The target is a response regulator from Desulfobacterales, or possibly a single domain of one. The site of interest spans a helical face and the loops beside it, and the binder is an antibody Fv.

Target sequence: MRLNLLIVESDNFFRKNLARRLPDEKNWRVLFAGHLIEAIKIVKRENIDVVLLGLKDLKKEGLMILKEVKNIRPLTEIITINSSDQIDLSIEGMKLGAFDDFIVPFDLESLVRRIREAHQKKKRLKKQKR

Starting binder: VH: EVQLQQSGAELVKPGASVKLSCTASGFTLTNYYMHWVKQRPEQGLEWIGRINPSNGKTKYDPKFQGKATITADTSSNSAYLQLSSLTSEDTAVYYCSRLANFQPPDYWGQGTLVTVSA VL: DIQMTQSPSSLSASLGGKVTITCKASQDIKELLAWYQHKPGKGPRLLIHYASRLQPGIPSRFSGSGSGRDYSFSISNLEPEDIATYYCLQDYSGYTFGGGTKLEIK

Structure prediction before any mutation:
Amino acid sequence: MRLNLLIVESDNFFRKNLARRLPDEKNWRVLFAGHLIEAIKIVKRENIDVVLLGLKDLKKEGLMILKEVKNIRPLTEIITINSSDQIDLSIEGMKLGAFDDFIVPFDLESLVRRIREAHQKKKRLKKQKR
Amino acid sequence: EVQLQQSGAELVKPGASVKLSCTASGFTLTNYYMHWVKQRPEQGLEWIGRINPSNGKTKYDPKFQGKATITADTSSNSAYLQLSSLTSEDTAVYYCSRLANFQPPDYWGQGTLVTVSA
Amino acid sequence: DIQMTQSPSSLSASLGGKVTITCKASQDIKELLAWYQHKPGKGPRLLIHYASRLQPGIPSRFSGSGSGRDYSFSISNLEPEDIATYYCLQDYSGYTFGGGTKLEIK
Repeated sequence: MRLNLLIVESDNFFRKNLARRLPDEKNWRVLFAGHLIEAIKIVKRENIDVVLLGLKDLKKEGLMILKEVKNIRPLTEIITINSSDQIDLSIEGMKLGAFDDFIVPFDLESLVRRIREAHQKKKRLKKQKR
Repeated sequence: EVQLQQSGAELVKPGASVKLSCTASGFTLTNYYMHWVKQRPEQGLEWIGRINPSNGKTKYDPKFQGKATITADTSSNSAYLQLSSLTSEDTAVYYCSRLANFQPPDYWGQGTLVTVSA
Repeated sequence: DIQMTQSPSSLSASLGGKVTITCKASQDIKELLAWYQHKPGKGPRLLIHYASRLQPGIPSRFSGSGSGRDYSFSISNLEPEDIATYYCLQDYSGYTFGGGTKLEIK
């Protein structure tokens, strides 16, 4: 089953560099947004399975995106990416229903594993809902 | 204002060990990987390994497994490179550098010369 | 293991001229390539990342381009302070430097 992954990150080079390093798997579709309005448009238009949400530069706007995504798509899983000097944002993100939180620097392999686990969780919850 | 200050030159005998330091100012280590790089005389640059200072996790180039040990001390804002069982092949300048996720190293130390001589 | 082949190994040019240095990767590195300037007694200086993006504070006479396996770096309007050794670095998978290019001004 195809994984629809949305990367929400205002740092264009971090976003592109991350995307270039993700697995080159035929069942992954990667979409991008920089800010709240763009991210919400995509989430309404597309069935997004997993969101990677950069909190480093987005900060409180990132938390607004998290809340709105969970409101629009309750089964979509969100993984936040943050820096160690903003741990309060990570804590709030987890309270708002994030699947996991990564503090830079992190191993890409660990992130990829959690993306797959988030996707599997969504698939199980959809089956149970039937 | 970001700076990496490395320890001074070392003259050591074969078979000994040496520990080099790299101290950061203008930033906190915990948001960066720290790299170590070797440059032999008239040679290019070789990556040795990196450390995530917040959790102590390291990765090394296979050529340096067993030769190099990278550590960090967040309280002193410093990273270290220990080289063991020194031979003439270890005579080189050693650089430290910092690295954000998915970006190349942006700031480098001035280098530390290690000379291995009988 | 990704290998980087940098050429030429040395190069001589006139003040005000232009030089071009190339790096070829053993596989597609998806533009994840940096260029460094290295002078004796100092640490390497990052000039360009993502193949073509200038670091803040680097003059526009430095430029980079390329994709896939083939990358180039140019310096126009050469100045005396450009005397250095230049290296590419790939960071797509592991970290591999090119062999370096010594630039001299004649």

The target's helical face presents F13, F14, N17, L18, R20 and R21, with D24 in a loop just beyond. Nearby lie a stretch from I103 to L108 and a loop carrying S84 and D85. Binder residues are marked VH or VL and numbered sequentially along each chain, while unmarked residues belong to the target.

Every structure here is generated by a model, and every effect on binding is predicted from those structures rather than measured. Each design is built on the running best, which is initially the starting binder.

Q: Suppose VH N101→W + VL L32→H were present. Would the binder be predicted to bind more poorly?

A: Yes, far more poorly. VH N101, in CDR-H3, rests against P105 and F106 and hydrogen bonds to the F106 backbone, while VL L32, in CDR-L1, lies against R21. The variant has no reliable pose, so its contacts are unknown. Tryptophan may be too bulky here, or histidine a poor substitute for leucine, but this design cannot separate the two.

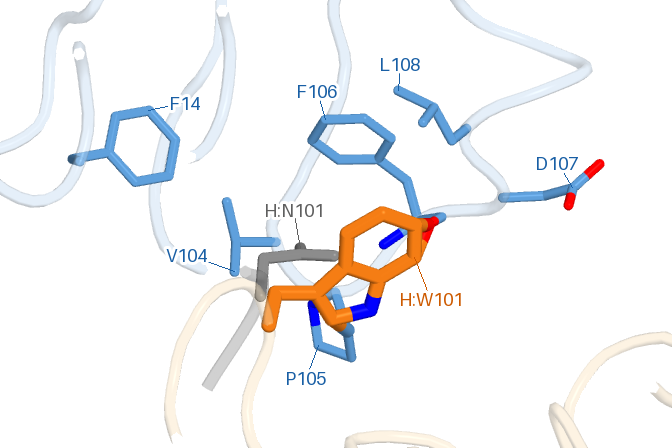
VH N101→W near target V104, P105 and F106, with the old side chain in gray, the new one in orange and target residues in blue. Throughout, dashed lines are the polar contacts of just the one model drawn; the description keeps to bonds found in a majority of the models.

Q: Rank VH N101→S + VH F102→I against the running best: which is predicted to bind more strongly?

A: The running best. VH F102 nestles among F14, N17, L18, R21, F106 and L108, a largely hydrophobic patch that suits an aromatic ring. The model cannot place the variant with confidence. Shrinking both neighbouring CDR-H3 residues plausibly leaves the centre of the interface underfilled.

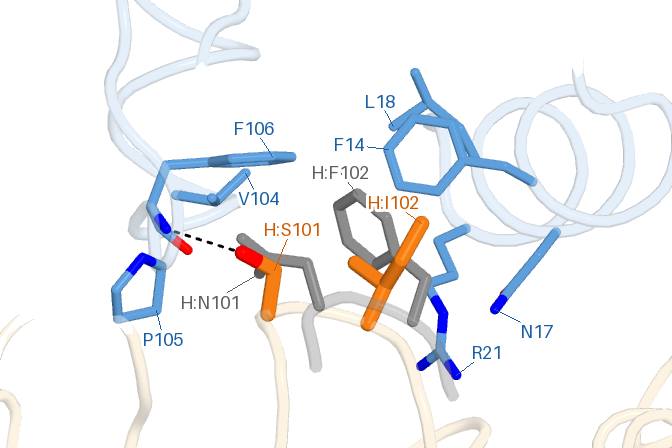
VH N101→S and VH F102→I, with target F14, L18, R21, P105 and F106.

Q: Would the VH N31→S + VL E31→N variant be expected to bind better or worse than the running best?

A: Much worse. VH N31, in CDR-H1, hydrogen bonds to S84, including its backbone, and VL E31, in CDR-L1, forms a salt bridge with R20. No dependable pose emerges. Serine has less reach and asparagine has no charge, so either polar attachment could be compromised.

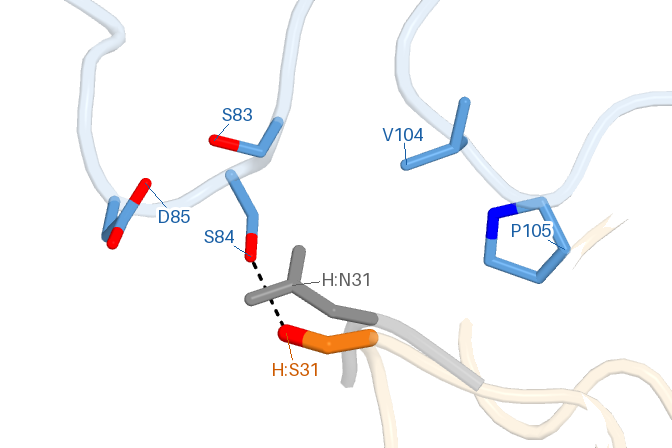
VH N31→S beside target S83, S84 and D85.

Q: How does VH Y33→R + VL L32→W look for predicted binding?

A: Very poor. VH Y33, in CDR-H1, lies against P105 and hydrogen bonds to D107 and the F106 backbone. The design exchanges that ring for a flexible, charged side chain and puts a much larger residue where VL L32 meets R21. Its pose is too uncertain to show which change matters.

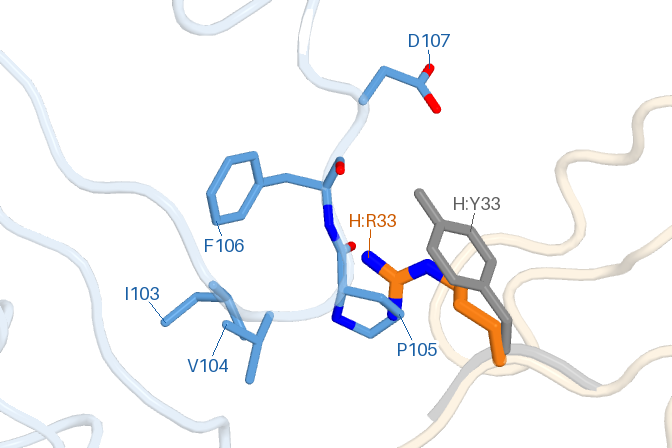
VH Y33→R near target P105, F106 and D107, with the variant laid onto the earlier design's pose.

Q: Suppose VH Y33→R were present alone. Would predicted binding suffer?

A: Yes, severely, and again there is no trustworthy pose. This mutation is enough to do the damage by itself. Arginine might seem a natural partner for D107, but VH R50 and VH K57 already pair with that aspartate. A ring against P105 is probably worth more than another positive charge.

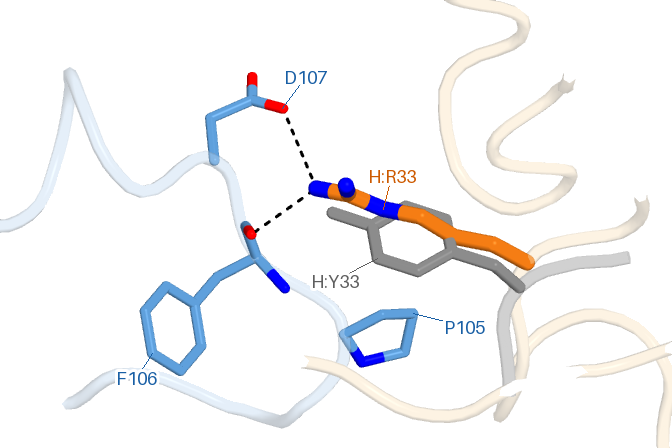
VH Y33→R with target P105, F106 and D107.

Q: Rank VH N31→K + VH S54→K + VH N101→Q + VL R53→I against the running best: which is predicted to bind more strongly?

A: The variant appears stronger and becomes the running best. VH K31 trades the hydrogen bonds to S84 for a salt bridge with D85. In CDR-H2, where VH S54 has no steady contact, lysine reaches I103 and hydrogen bonds to the backbone of I103 and P105. The longer VH Q101 keeps the bond to the F106 backbone while extending its contacts to F14 and V104. VL I53, in CDR-L2, touches F13 as the arginine does, but offers it a wholly nonpolar side chain.

Elsewhere, VH K59 gains a salt bridge to D107 and VL Y50 meets K16, while VH T30 loses its bond to S84 and VH N52 its packing against P105. All four mutations carry forward, and the credit belongs to the set.

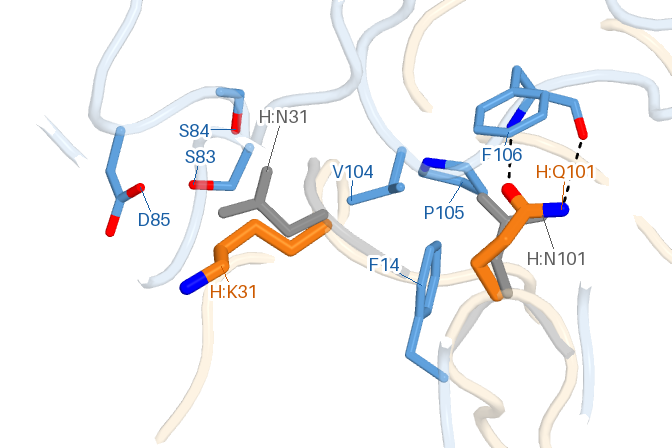
VH N31→K and VH N101→Q, with target F14, S84, D85, V104, P105 and F106.

Q: Would the VH Q101→D + VH F102→I variant be expected to bind better or worse than the running best?

A: Far worse, with no convincing pose. Aspartate would bring a negative charge into the mostly nonpolar surroundings of VH Q101, and it lacks the amide that can donate a hydrogen bond to the F106 backbone. Isoleucine removes the neighbouring ring at the same time, so either could be responsible.

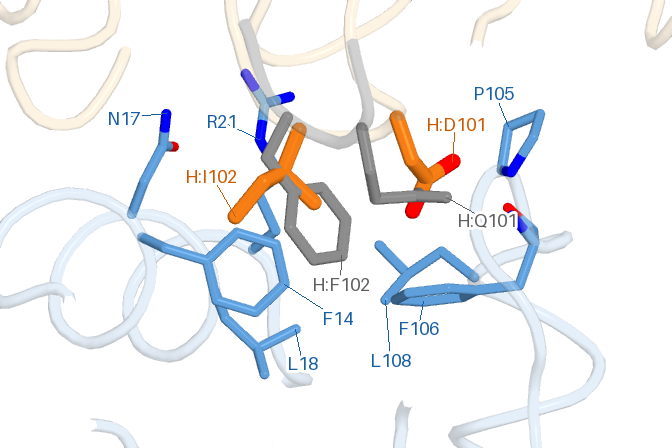
VH Q101→D and VH F102→I, with target F14, L18, P105, F106 and L108.

Q: How does VL Y50→L look for predicted binding?

A: Promising: binding improves in the model, and this becomes the running best. The CDR-L2 tyrosine lies against K16 and R20 and hydrogen bonds to R20, whereas leucine settles against F13 and N17. VL H49, a framework residue, now touches F13 too, and VL L32 reaches R20. The smaller side chain seems to allow a closer fit along the helix, outweighing the loss of both the hydrogen bond and the VH K59 salt bridge to D107.

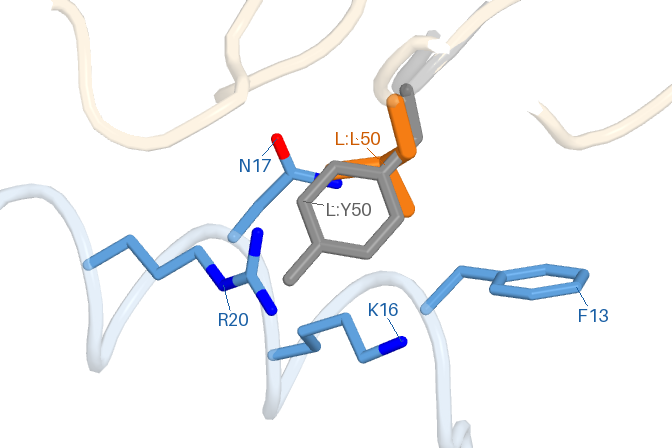
VL Y50→L with target F13, K16, N17 and R20.

Q: Suppose VH F102→I were present alone. Would this make a poorer binder in the model?

A: Yes, a poorer one. Isoleucine still meets F14, N17, L18 and R21 and keeps the backbone hydrogen bond to R21, but it misses F106 and L108. VH K57 also stops packing against D107. Hydrophobicity alone seems insufficient, and the larger, flat ring probably fills this patch more completely.

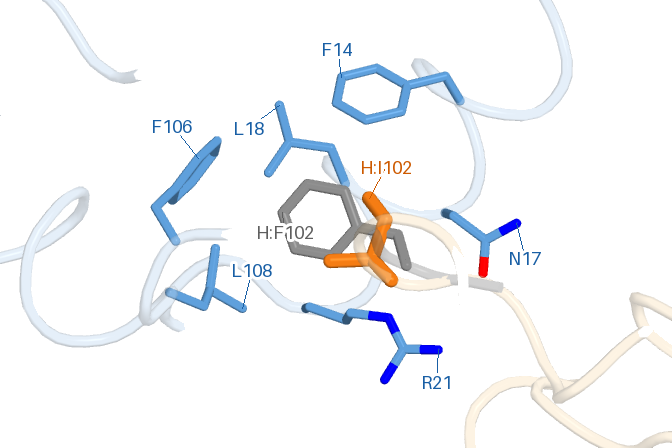
VH F102→I among target F14, N17, L18, R21, F106 and L108.

Q: Rank VL L32→E against the running best: which is predicted to bind more strongly?

A: The running best, by a wide margin. Leucine lies against R20 and R21, and glutamate forms salt bridges with both, which looks attractive on paper. However, VL K30 loses its salt bridge to D24, VH F102 its backbone bond to R21, and VH K57 its packing against D107. These arginines already have acidic partners in VL E31 and VL D91, so their hydrocarbon stems may be better served by a nonpolar neighbour.

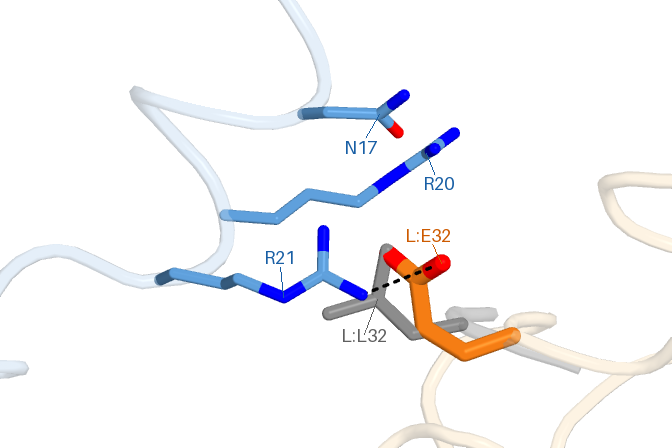
VL L32→E beside target N17, R20 and R21.

Q: Would the VH K31→S + VH F102→I + VL L50→Y + VL I53→K variant be expected to bind better or worse than the running best?

A: Much worse. VH S31 hydrogen bonds to S84 in place of the salt bridge to D85, and VH I102 reaches L108 this time but still misses F106. VL Y50 keeps the contacts with F13 and N17 and bonds to R20, while VL E31 loses its packing against R20. VL K53 still touches F13. Earlier designs favor both VH F102 and VL L50 individually, so removing them probably contributes, though the share of each mutation is unknown.

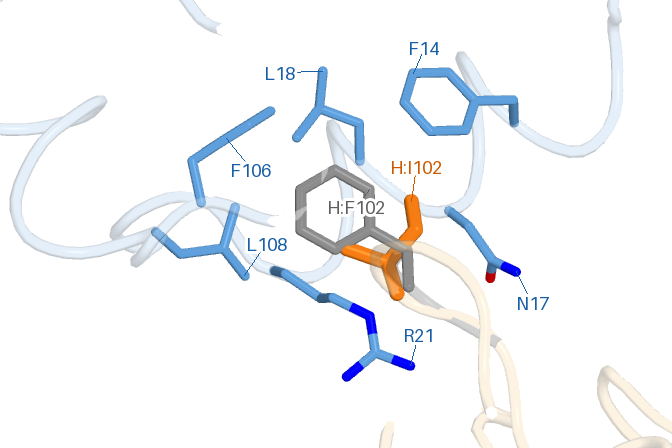
VH F102→I with target F14, L18, R21, F106 and L108.

Q: How does VH Q101→I look for predicted binding?

A: Poor; computed binding deteriorates. Isoleucine stays against V104, P105 and F106, but loses the contact with F14 and the hydrogen bond to the F106 backbone. Even in nonpolar surroundings, this position seems to benefit from a side chain with both reach and a polar tip.

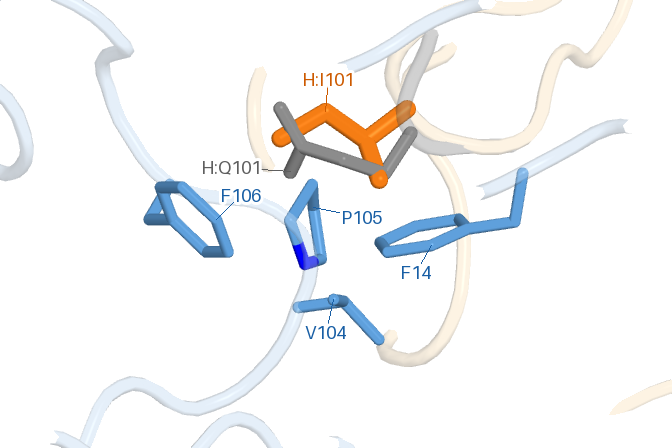
VH Q101→I with target F14, V104, P105 and F106.

Q: Suppose VH Y33→F + VH L99→S were present. Would predicted binding weaken?

A: No, it strengthens, and both mutations join the running best. Phenylalanine gives up tyrosine's hydrogen bond to the F106 backbone but lies against F106 as well as P105, suggesting that the ring matters more than the hydroxyl. VH 99, in CDR-H3, makes no steady contact with the target as either leucine or serine. It could act indirectly through loop shape, so the gain cannot be assigned to phenylalanine alone.

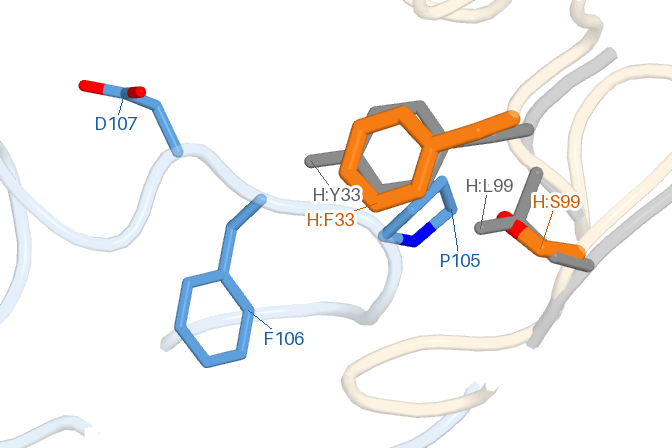
VH Y33→F and VH L99→S, with target P105, F106 and D107.

Q: Rank VH F33→D + VL L32→N against the running best: which is predicted to bind more strongly?

A: The running best, by far. VH D33 touches P105 but no longer F106, and it brings a negative charge near D107. VL N32 swaps leucine's packing against R20 and R21 for a hydrogen bond to R21. VH K54 also loses its bonds to the I103 and P105 backbone. Both mutations give up nonpolar surface, which probably loosens the fit.

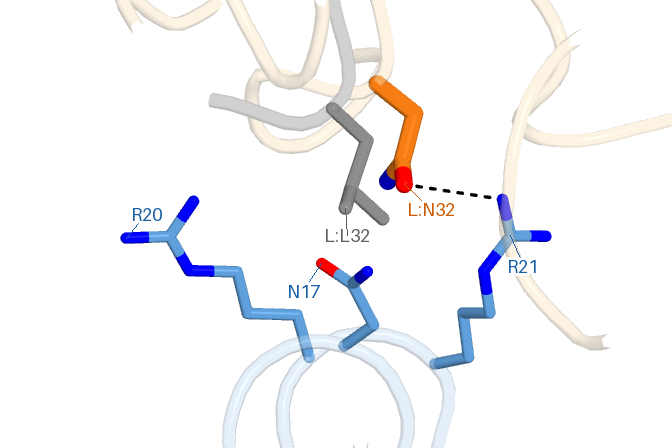
VL L32→N beside target N17, R20 and R21.

The best design overall carries VH N31→K + VH Y33→F + VH S54→K + VH L99→S + VH N101→Q + VL Y50→L + VL R53→I. It is predicted to bind far better than the starting binder, and its interface is modelled with confidence.

Final binder: VH: EVQLQQSGAELVKPGASVKLSCTASGFTLTKYFMHWVKQRPEQGLEWIGRINPKNGKTKYDPKFQGKATITADTSSNSAYLQLSSLTSEDTAVYYCSRSAQFQPPDYWGQGTLVTVSA VL: DIQMTQSPSSLSASLGGKVTITCKASQDIKELLAWYQHKPGKGPRLLIHLASILQPGIPSRFSGSGSGRDYSFSISNLEPEDIATYYCLQDYSGYTFGGGTKLEIK

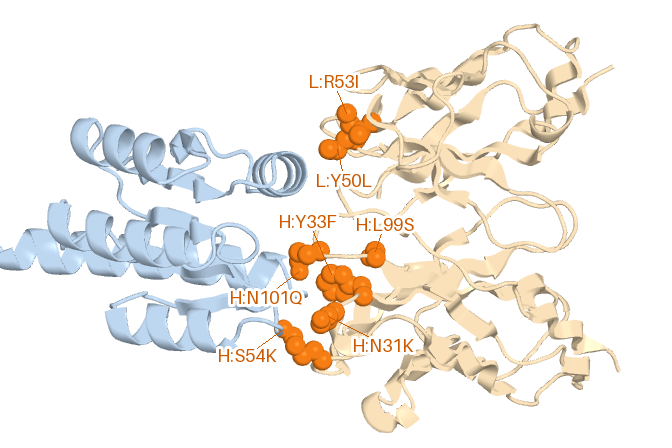
The whole final complex, with the target in pale blue, the binder in pale orange and side chains that differ from the start as orange spheres.

For this target, the predictions favor a well-filled, mostly nonpolar centre. That means phenylalanine at VH 102 for the patch around F14, L18 and F106, an aromatic ring at VH 33 against P105, and glutamine at VH 101 to combine packing with a bond to the F106 backbone. Along the helix, they favor leucine at VL 32 against R20 and R21, and leucine at VL 50 beside F13, which VL I53 also touches.

Around that centre, the favored design pairs VH K31 with D85, VH K57 with D107, VL K30 with D24, VL E31 with R20 and VL D91 with R21, while VH K54 reaches the backbone of I103 and P105. None of these residues is tested alone, so their individual value is less certain. The predictions argue against isoleucine at VH 101 or VH 102, and against putting a charge at VH 33 or VL 32, even when an opposite charge sits nearby on the target.